The target was the BlpT protein (fusion) from Streptococcus, possibly a single domain of it.

Target sequence: MKEIQKEAYSLINELYIVFQGMSQPVHYDTLKFQENIQEILTVLKNSKSVDNVLLIALEKFYQRTSRLIGISSLEVSEELKKAWRRYDQFHYRQVKPNLKLYGPVGML

Starting minibinder sequence: SNFMSPEEYKEYLELLVLFANGFRELKRESRRAAKNGTPAQKAKIADFLEKFIEYLKVPAGPNFSPEVIERIIKILKKLLSKL

The two are predicted to dock like this:
């Protein structure tokens, strides 16, 4: 597993462990949070290279999860905030700058 | 020669839809908080808006029009000013 994949996996797995340790009612946002993490950990485990497909998958994970933490009804502990901040810093430095979104598909 | 593979294109289209829907949701939730939010709810959304504005300033290669990014940031700053 490449250095970027290893670091992403480690940070997201830590986030998952912190999430699993929280006690909160099960609802749509908690289920989506768990689904997002399980999906991206599977993608990271099975990916053979750091290519644009993997980077876009990490960006999708980032967009979904940042909104769940920031603007949903999900209850977010200080521990979860800290674990997310570590991934957020990694994502900002190592994922976002390397995304390759071209032409008409990149325009919003 | 620098075209997307089918898998890459599928992932990109999903990201585009996700971004568009997320932007709509963010506008709705920000406006709701400005009208009816507690100080804690306003602070949570304000923090997200500030971070998202900074996130959009990071170049992601030659992919987004600077004009589009500027327009989005202008909208986000207006939302933030009302919280």
């Amino acid at each position: 597993m490449k250095e970027i994949q290893k670091e992403a996996y480690s940070l997201i797995n830590e986030l998952y462990i912190v999430f699993q340790g929280m006690s909160q009612p099960v609802h749509y946002d908690t289920l989506k949070f768990q689904e997002n993490i399980q999906e991206i950990l599977t993608v990271l485990k099975n990916s053979k290279s750091v290519d644009n497909v993997l980077l876009i998958a990490l960006e999708k994970f980032y967009q979904r999860t940042s909104r769940l933490i920031g603007i949903s009804s999900l209850e977010v502990s200080e521990e979860l905030k800290k674990a997310w901040r570590r991934y957020d810093q990694f994502h900002y430095r190592q994922v976002k700058p390397n995304l390759k979104l071209y032409g008409p598909v990149g325009m919003l | 020669s620098n075209f997307m593979s089918p898998e890459e294109y599928k992932e990109y289209l999903e990201l585009l839809v996700l971004f568009a829907n997320g932007f709509r949701e963010l506008k709705r939730e920000s406006r709701r908080a400005a009208k009816n939010g507690t100080p804690a709810q306003k602070a949570k959304i304000a923090d997200f808006l500030e971070k998202f504005i900074e996130y959009l300033k990071v170049p992601a290669g030659p992919n987004f029009s600077p004009e589009v990014i500027e327009r989005i940031i202008k909208i986000l700053k207006k939302l933030l000013s009302k919280l």

All structures and binding outcomes described here were computed, and none was tested by experiment.

## Binder positions 22 and 56

The variant with lysine in place of Gly22 and tyrosine in place of Leu56 was predicted to perform far worse than the starting design. Both original residues had only grazed the target. Lys22 gained hydrogen bonds to target Gln63 and Ser66, while Tyr56 remained peripheral. These contacts did not explain so large a decline.

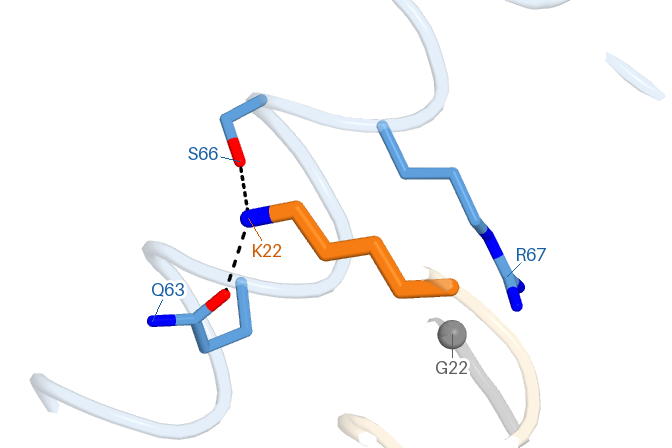
Lysine in place of Gly22 near target Gln63, Ser66 and Arg67, with the old side chain gray, the new one orange and target residues blue. The close-ups each come from a single predicted structure, whose polar contacts are dashed; the text counts only contacts that most of the models share.

## Binder position 68

With leucine in place of Val68, the target was expected to be bound about as well as before, and the starting design remained the running best. Packing against target Leu108 gave way to a glancing contact with Val105, suggesting that little depended on it.

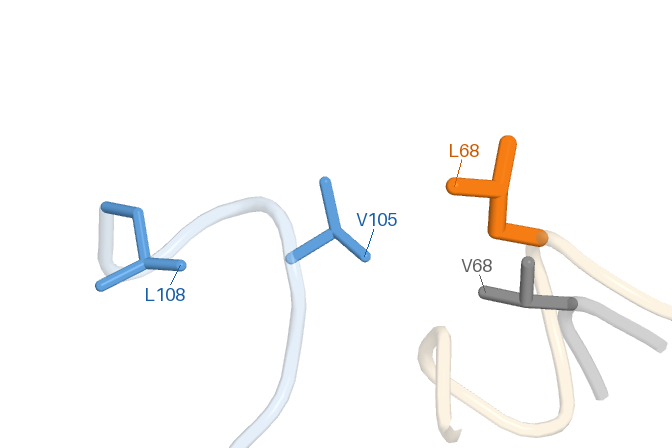
Leucine in place of Val68, with target Val105 and Leu108.

## Binder positions 44 and 48

Serine in place of Lys44, together with glutamine in place of Phe48, greatly reduced predicted affinity. The phenylalanine had covered target Ser66, Arg67, Gly70 and Ile71; glutamine hydrogen-bonded to Ser66 but left Arg67. The short serine bonded to the backbone of target Gly70 instead of Ser72. New polar contacts apparently could not replace the old ones, although the two effects were inseparable.

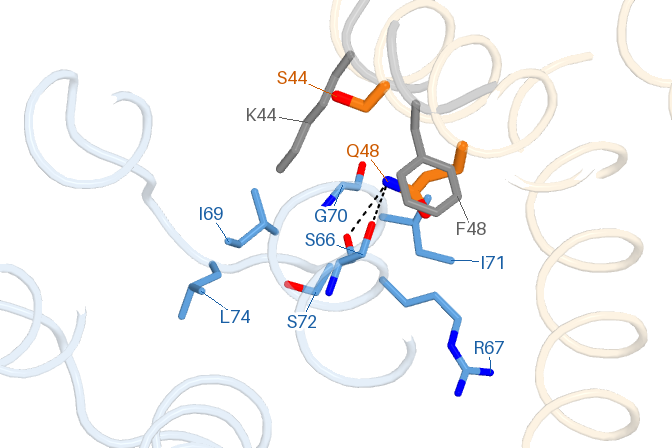
Glutamine in place of Phe48 and serine in place of Lys44, beside target Ser66, Arg67, Gly70 and Ser72.

## Binder position 62

Isoleucine in place of Pro62 seemed to help modelled binding, and this variant became the running best. Proline had brushed target Leu101, and isoleucine only brushed Tyr102, but binder Pro59 now packed against Leu101. Removing the proline's backbone constraint may have let the loop settle more favorably.

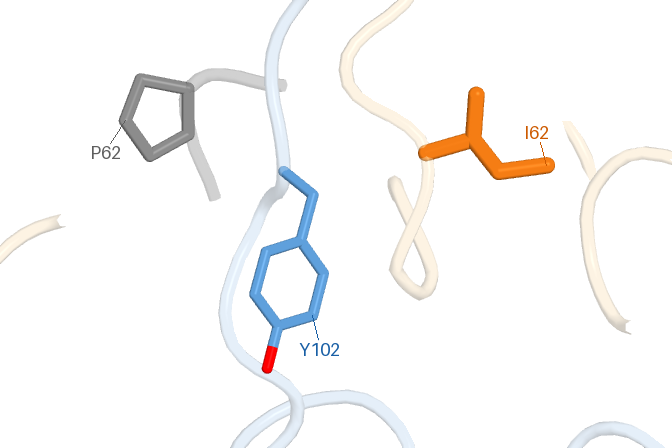
Isoleucine in place of Pro62 near target Tyr102, with the old binder laid onto the new pose.

## Binder positions 7 and 48

The variant with aspartate in place of Glu7 and leucine in place of Phe48 performed far worse than the running best in the predictions. Position 7 lost only a marginal contact with target Val53, whereas leucine scarcely reached the surface the ring had covered. Hydrophobicity alone may therefore have been insufficient at position 48, though neither substitution was isolated.

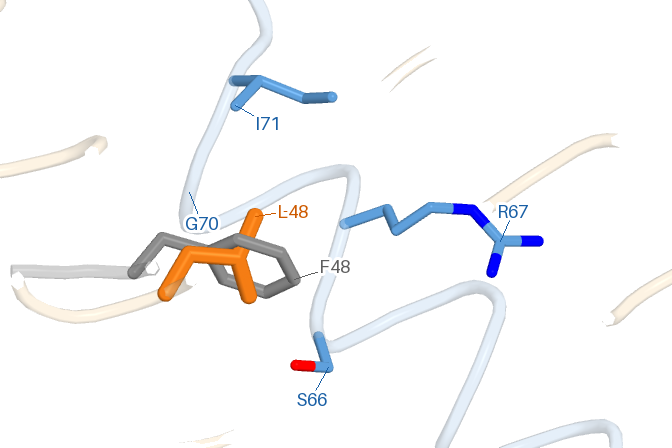
Leucine in place of Phe48, facing target Ser66, Arg67, Gly70 and Ile71.

## Binder positions 11 and 63

Following the introduction of aspartate in place of Glu11 and serine in place of Asn63, weaker binding was expected. Asp11 still packed on target Ile56 but lost the salt bridge to Lys60. Ser63 kept the backbone hydrogen bond with target Tyr102 but no longer rested on Leu101. Either shortened side chain could have been responsible.

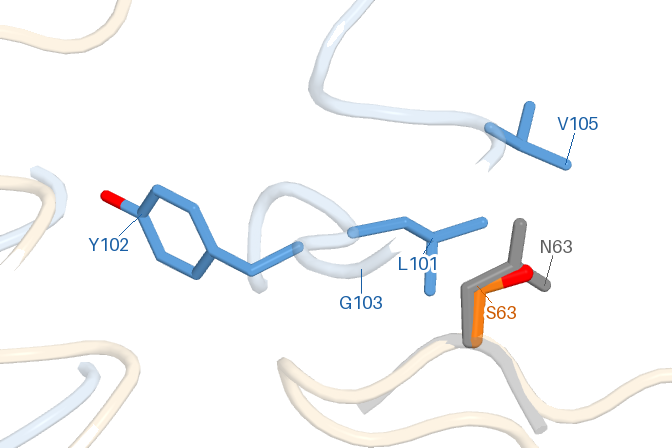
Serine in place of Asn63, near target Leu101 and Tyr102.

## Binder position 59

Asparagine in place of Pro59 reduced predicted affinity. It exchanged packing on target Leu101 for hydrogen bonds and packing with Lys96, while binder Tyr55 and Val58 lost their backbone bonds to that lysine. The new bonds thus appeared to displace existing ones, at the cost of a nonpolar contact.

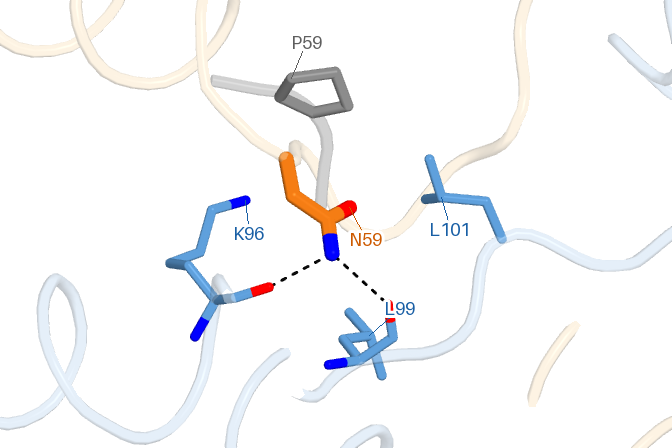
Asparagine in place of Pro59, with target Lys96 and Leu101.

## Binder positions 8 and 22

Aspartate in place of Glu8, combined with arginine in place of Gly22, seemed to hurt modelled binding severely. Asp8 hydrogen-bonded to target Asn52, where glutamate had made only light contacts. Arg22 bonded to the backbone of target Gln63 but brought its positive charge close to Arg67, and the binder shifted. Repulsion may have contributed, since the earlier lysine variant also fared poorly, but neither was tested alone.

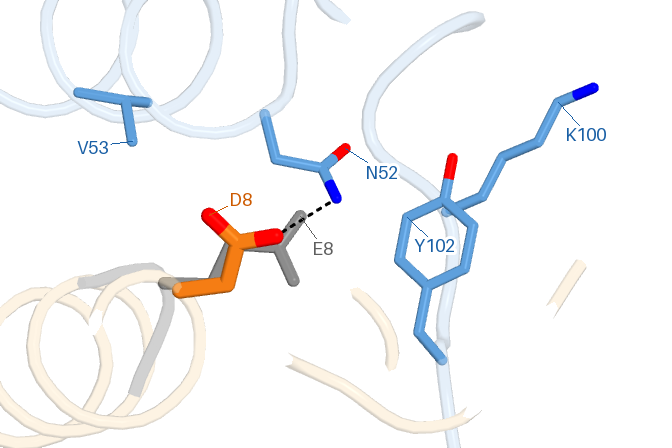
Aspartate in place of Glu8, near target Asn52, Val53 and Tyr102.

## Binder position 48

The variant with lysine in place of Phe48 was predicted to perform far worse than the running best. No reliable binding arrangement emerged, so new contacts could not be assigned. This single substitution supported the importance of the phenylalanine, whose flat face probably suited the exposed helix surface at target Gly70 better than a flexible, charged chain.

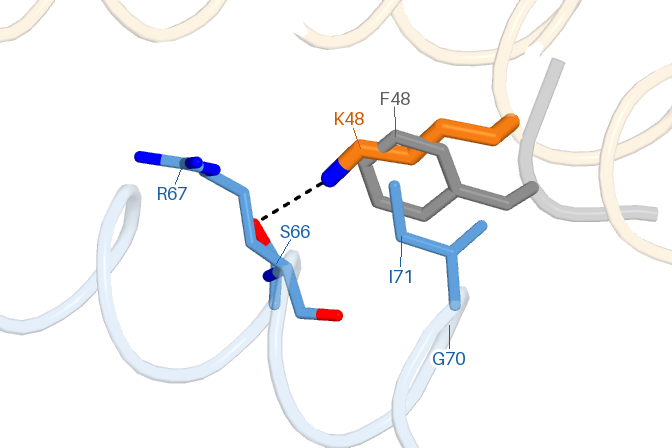
Lysine in place of Phe48, with target Ser66, Arg67, Gly70 and Ile71.

## Binder positions 18 and 44

With tyrosine in place of Leu18 and glutamate in place of Lys44, the target was expected to be bound far more weakly. Tyr18 gained a hydrogen bond to target Arg64 but lost leucine's packing on Gln63. Glu44 lost the lysine's bonds to the backbone of target Ser72 and Leu74. Either loss may have mattered.

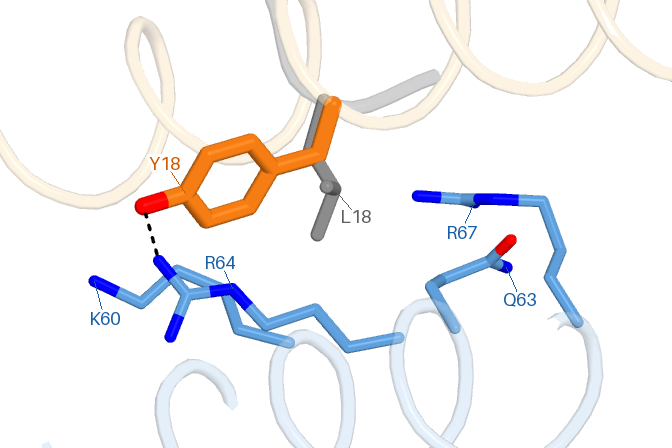
Tyrosine in place of Leu18, beside target Lys60, Gln63 and Arg64.

## Binder position 44

Glutamate in place of Lys44, on its own, reduced predicted affinity. A carboxylate cannot donate hydrogen bonds to backbone carbonyls as lysine can, and Glu44 merely grazed target Gly70, from which binder Phe48 also withdrew. The decline was smaller than in the preceding variant, implying that Tyr18 had added a cost of its own.

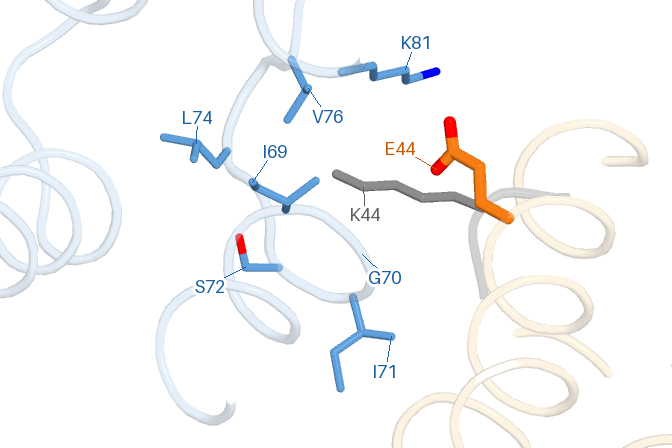
Glutamate in place of Lys44, near target Gly70, Ser72 and Leu74.

## Binder position 44 again

Tyrosine in place of Lys44 seemed to hurt modelled binding greatly. It packed on target Ile69, Gly70 and Lys81 and bonded to the Ile69 backbone, but abandoned Ser72 and Leu74. Every replacement here had lost those backbone bonds, suggesting a need for a long, positively charged donor where the target helix ends.

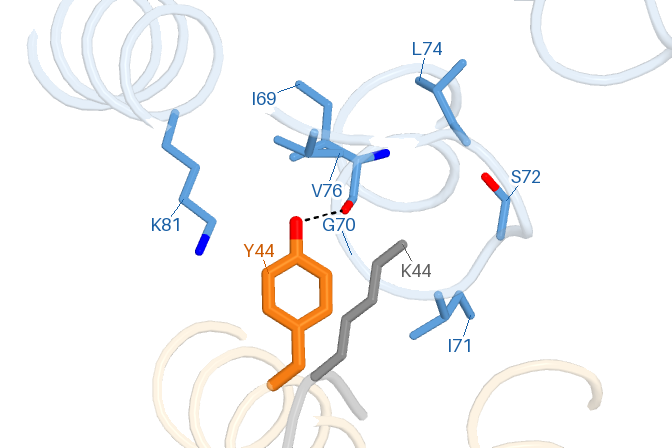
Tyrosine in place of Lys44, with target Ile69, Gly70, Ser72, Leu74 and Lys81.

## Binder positions 51 and 63

The variant with phenylalanine in place of Lys51 and aspartate in place of Asn63 was predicted to outperform the running best, and both substitutions were carried forward. Lys51 had made no lasting contact, whereas Phe51 packed on target Tyr62 and Ser66, plausibly extending the nonpolar patch around binder Phe48. Asp63 preserved asparagine's contacts with target Leu101 and Tyr102. This variant alone could not apportion the gain.

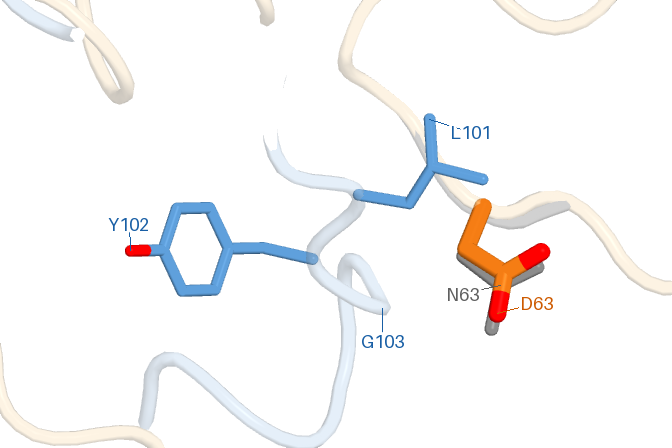
Aspartate in place of Asn63, beside target Leu101 and Tyr102.

## Binder positions 4 and 48

Following the introduction of tryptophan in place of Met4 and histidine in place of Phe48, far weaker binding was expected. Trp4 kept target Tyr102 but traded Met107 for Gly103, and binder Glu8 and Tyr12 lost hydrogen bonds to Tyr102. The smaller, more polar histidine ring lost target Arg67. Both changes could have contributed.

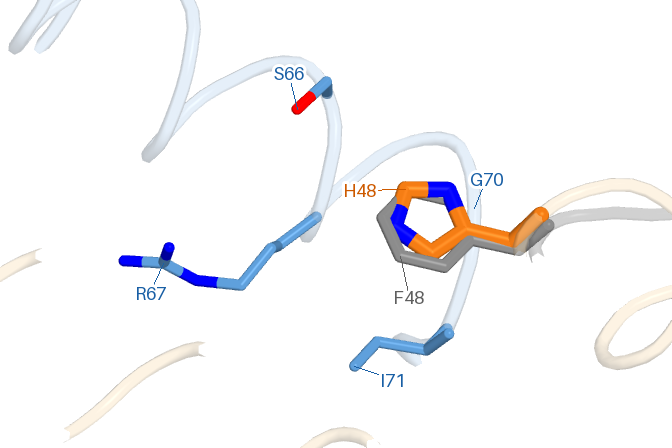
Histidine in place of Phe48, facing target Ser66, Arg67, Gly70 and Ile71.

## Binder position 8

Aspartate in place of Glu8 reduced predicted affinity. In the new running best, glutamate had hydrogen-bonded to target Asn52 and Tyr102 and packed on both, as well as on Val53. Aspartate retained only the Tyr102 bond. With charge unchanged, the likely cause was its shorter reach.

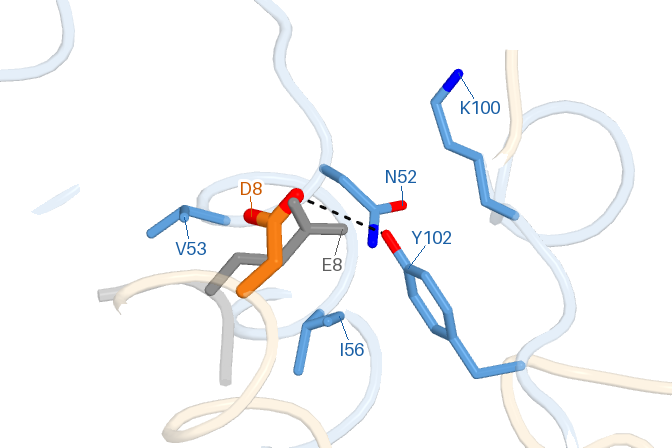
Aspartate in place of Glu8, with target Asn52, Val53 and Tyr102.

## Binder positions 11 and 48

Alanine in place of both Glu11 and Phe48 seemed to hurt modelled binding badly. Ala11 kept target Ile56 but could not form the Lys60 salt bridge, and Ala48 retained only target Gly70. Both losses echoed earlier variants, though their shares were unknown.

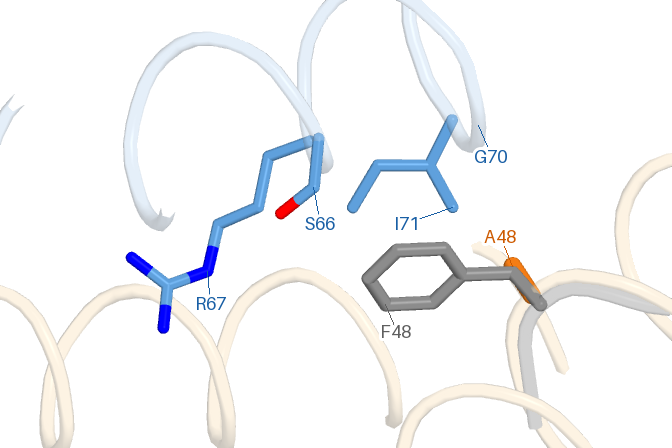
Alanine in place of Phe48, with target Ser66, Arg67, Gly70 and Ile71.

## Binder position 4

The variant with serine in place of Met4 was predicted to perform on par with the running best and was not retained. Methionine's packing on target Tyr102 and Met107 disappeared, but binder Phe3 moved onto Tyr102, perhaps compensating.

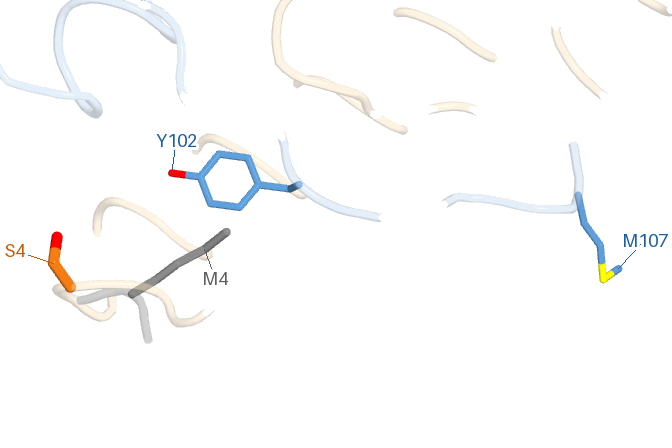
Serine in place of Met4, near target Tyr102 and Met107.

## Binder position 51

With leucine in place of Phe51, the target was expected to be bound far more weakly. Leucine, like the original lysine, made no steady contact, leaving target Tyr62 and Ser66 without the ring. This suggested that Phe51 had been important to the earlier gain, while the contribution of Asp63 remained unknown.

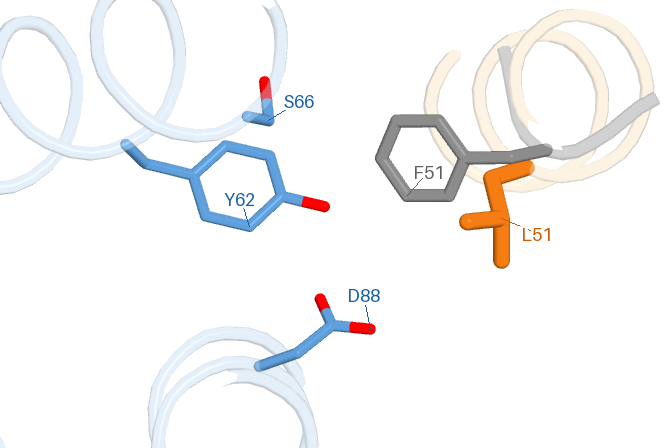
Leucine in place of Phe51, with target Tyr62, Ser66 and Asp88.

## The final design

The best design overall carried phenylalanine in place of Lys51, isoleucine in place of Pro62 and aspartate in place of Asn63. It was predicted to bind far better than the starting design, with a confidently modelled interface.

Final sequence: SNFMSPEEYKEYLELLVLFANGFRELKRESRRAAKNGTPAQKAKIADFLEFFIEYLKVPAGIDFSPEVIERIIKILKKLLSKL

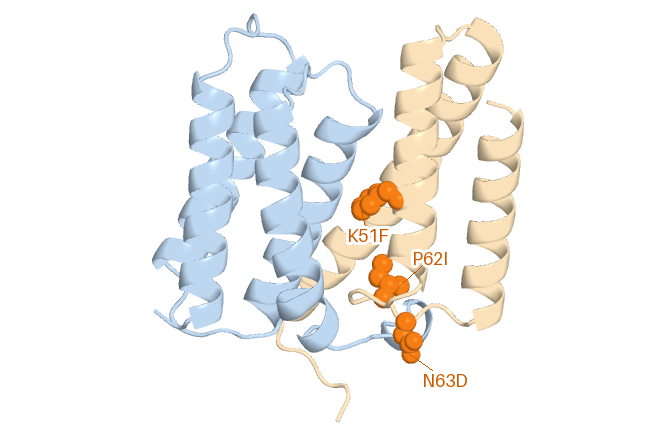
The final complex, with the target pale blue, the binder pale orange and side chains that differ from the start as orange spheres.

The predictions favored phenylalanines at binder positions 48 and 51, covering the target helix from Tyr62 to Ile71, and a lysine at 44 bonding to the backbone just beyond it. On the binder's first helix they favored glutamate at 8, reaching target Asn52 and Tyr102, and, on evidence from paired substitutions only, glutamate at 11 and leucine at 18 beside target Lys60. In the binder loop, proline at 59 and isoleucine at 62 were preferred, while positions 4 and 68 each tolerated a change. The predictions disfavored smaller or polar replacements for the rings, shortened glutamates, new hydrogen bonds gained at the expense of existing contacts and, tentatively, a long cationic side chain at binder position 22 near target Arg67.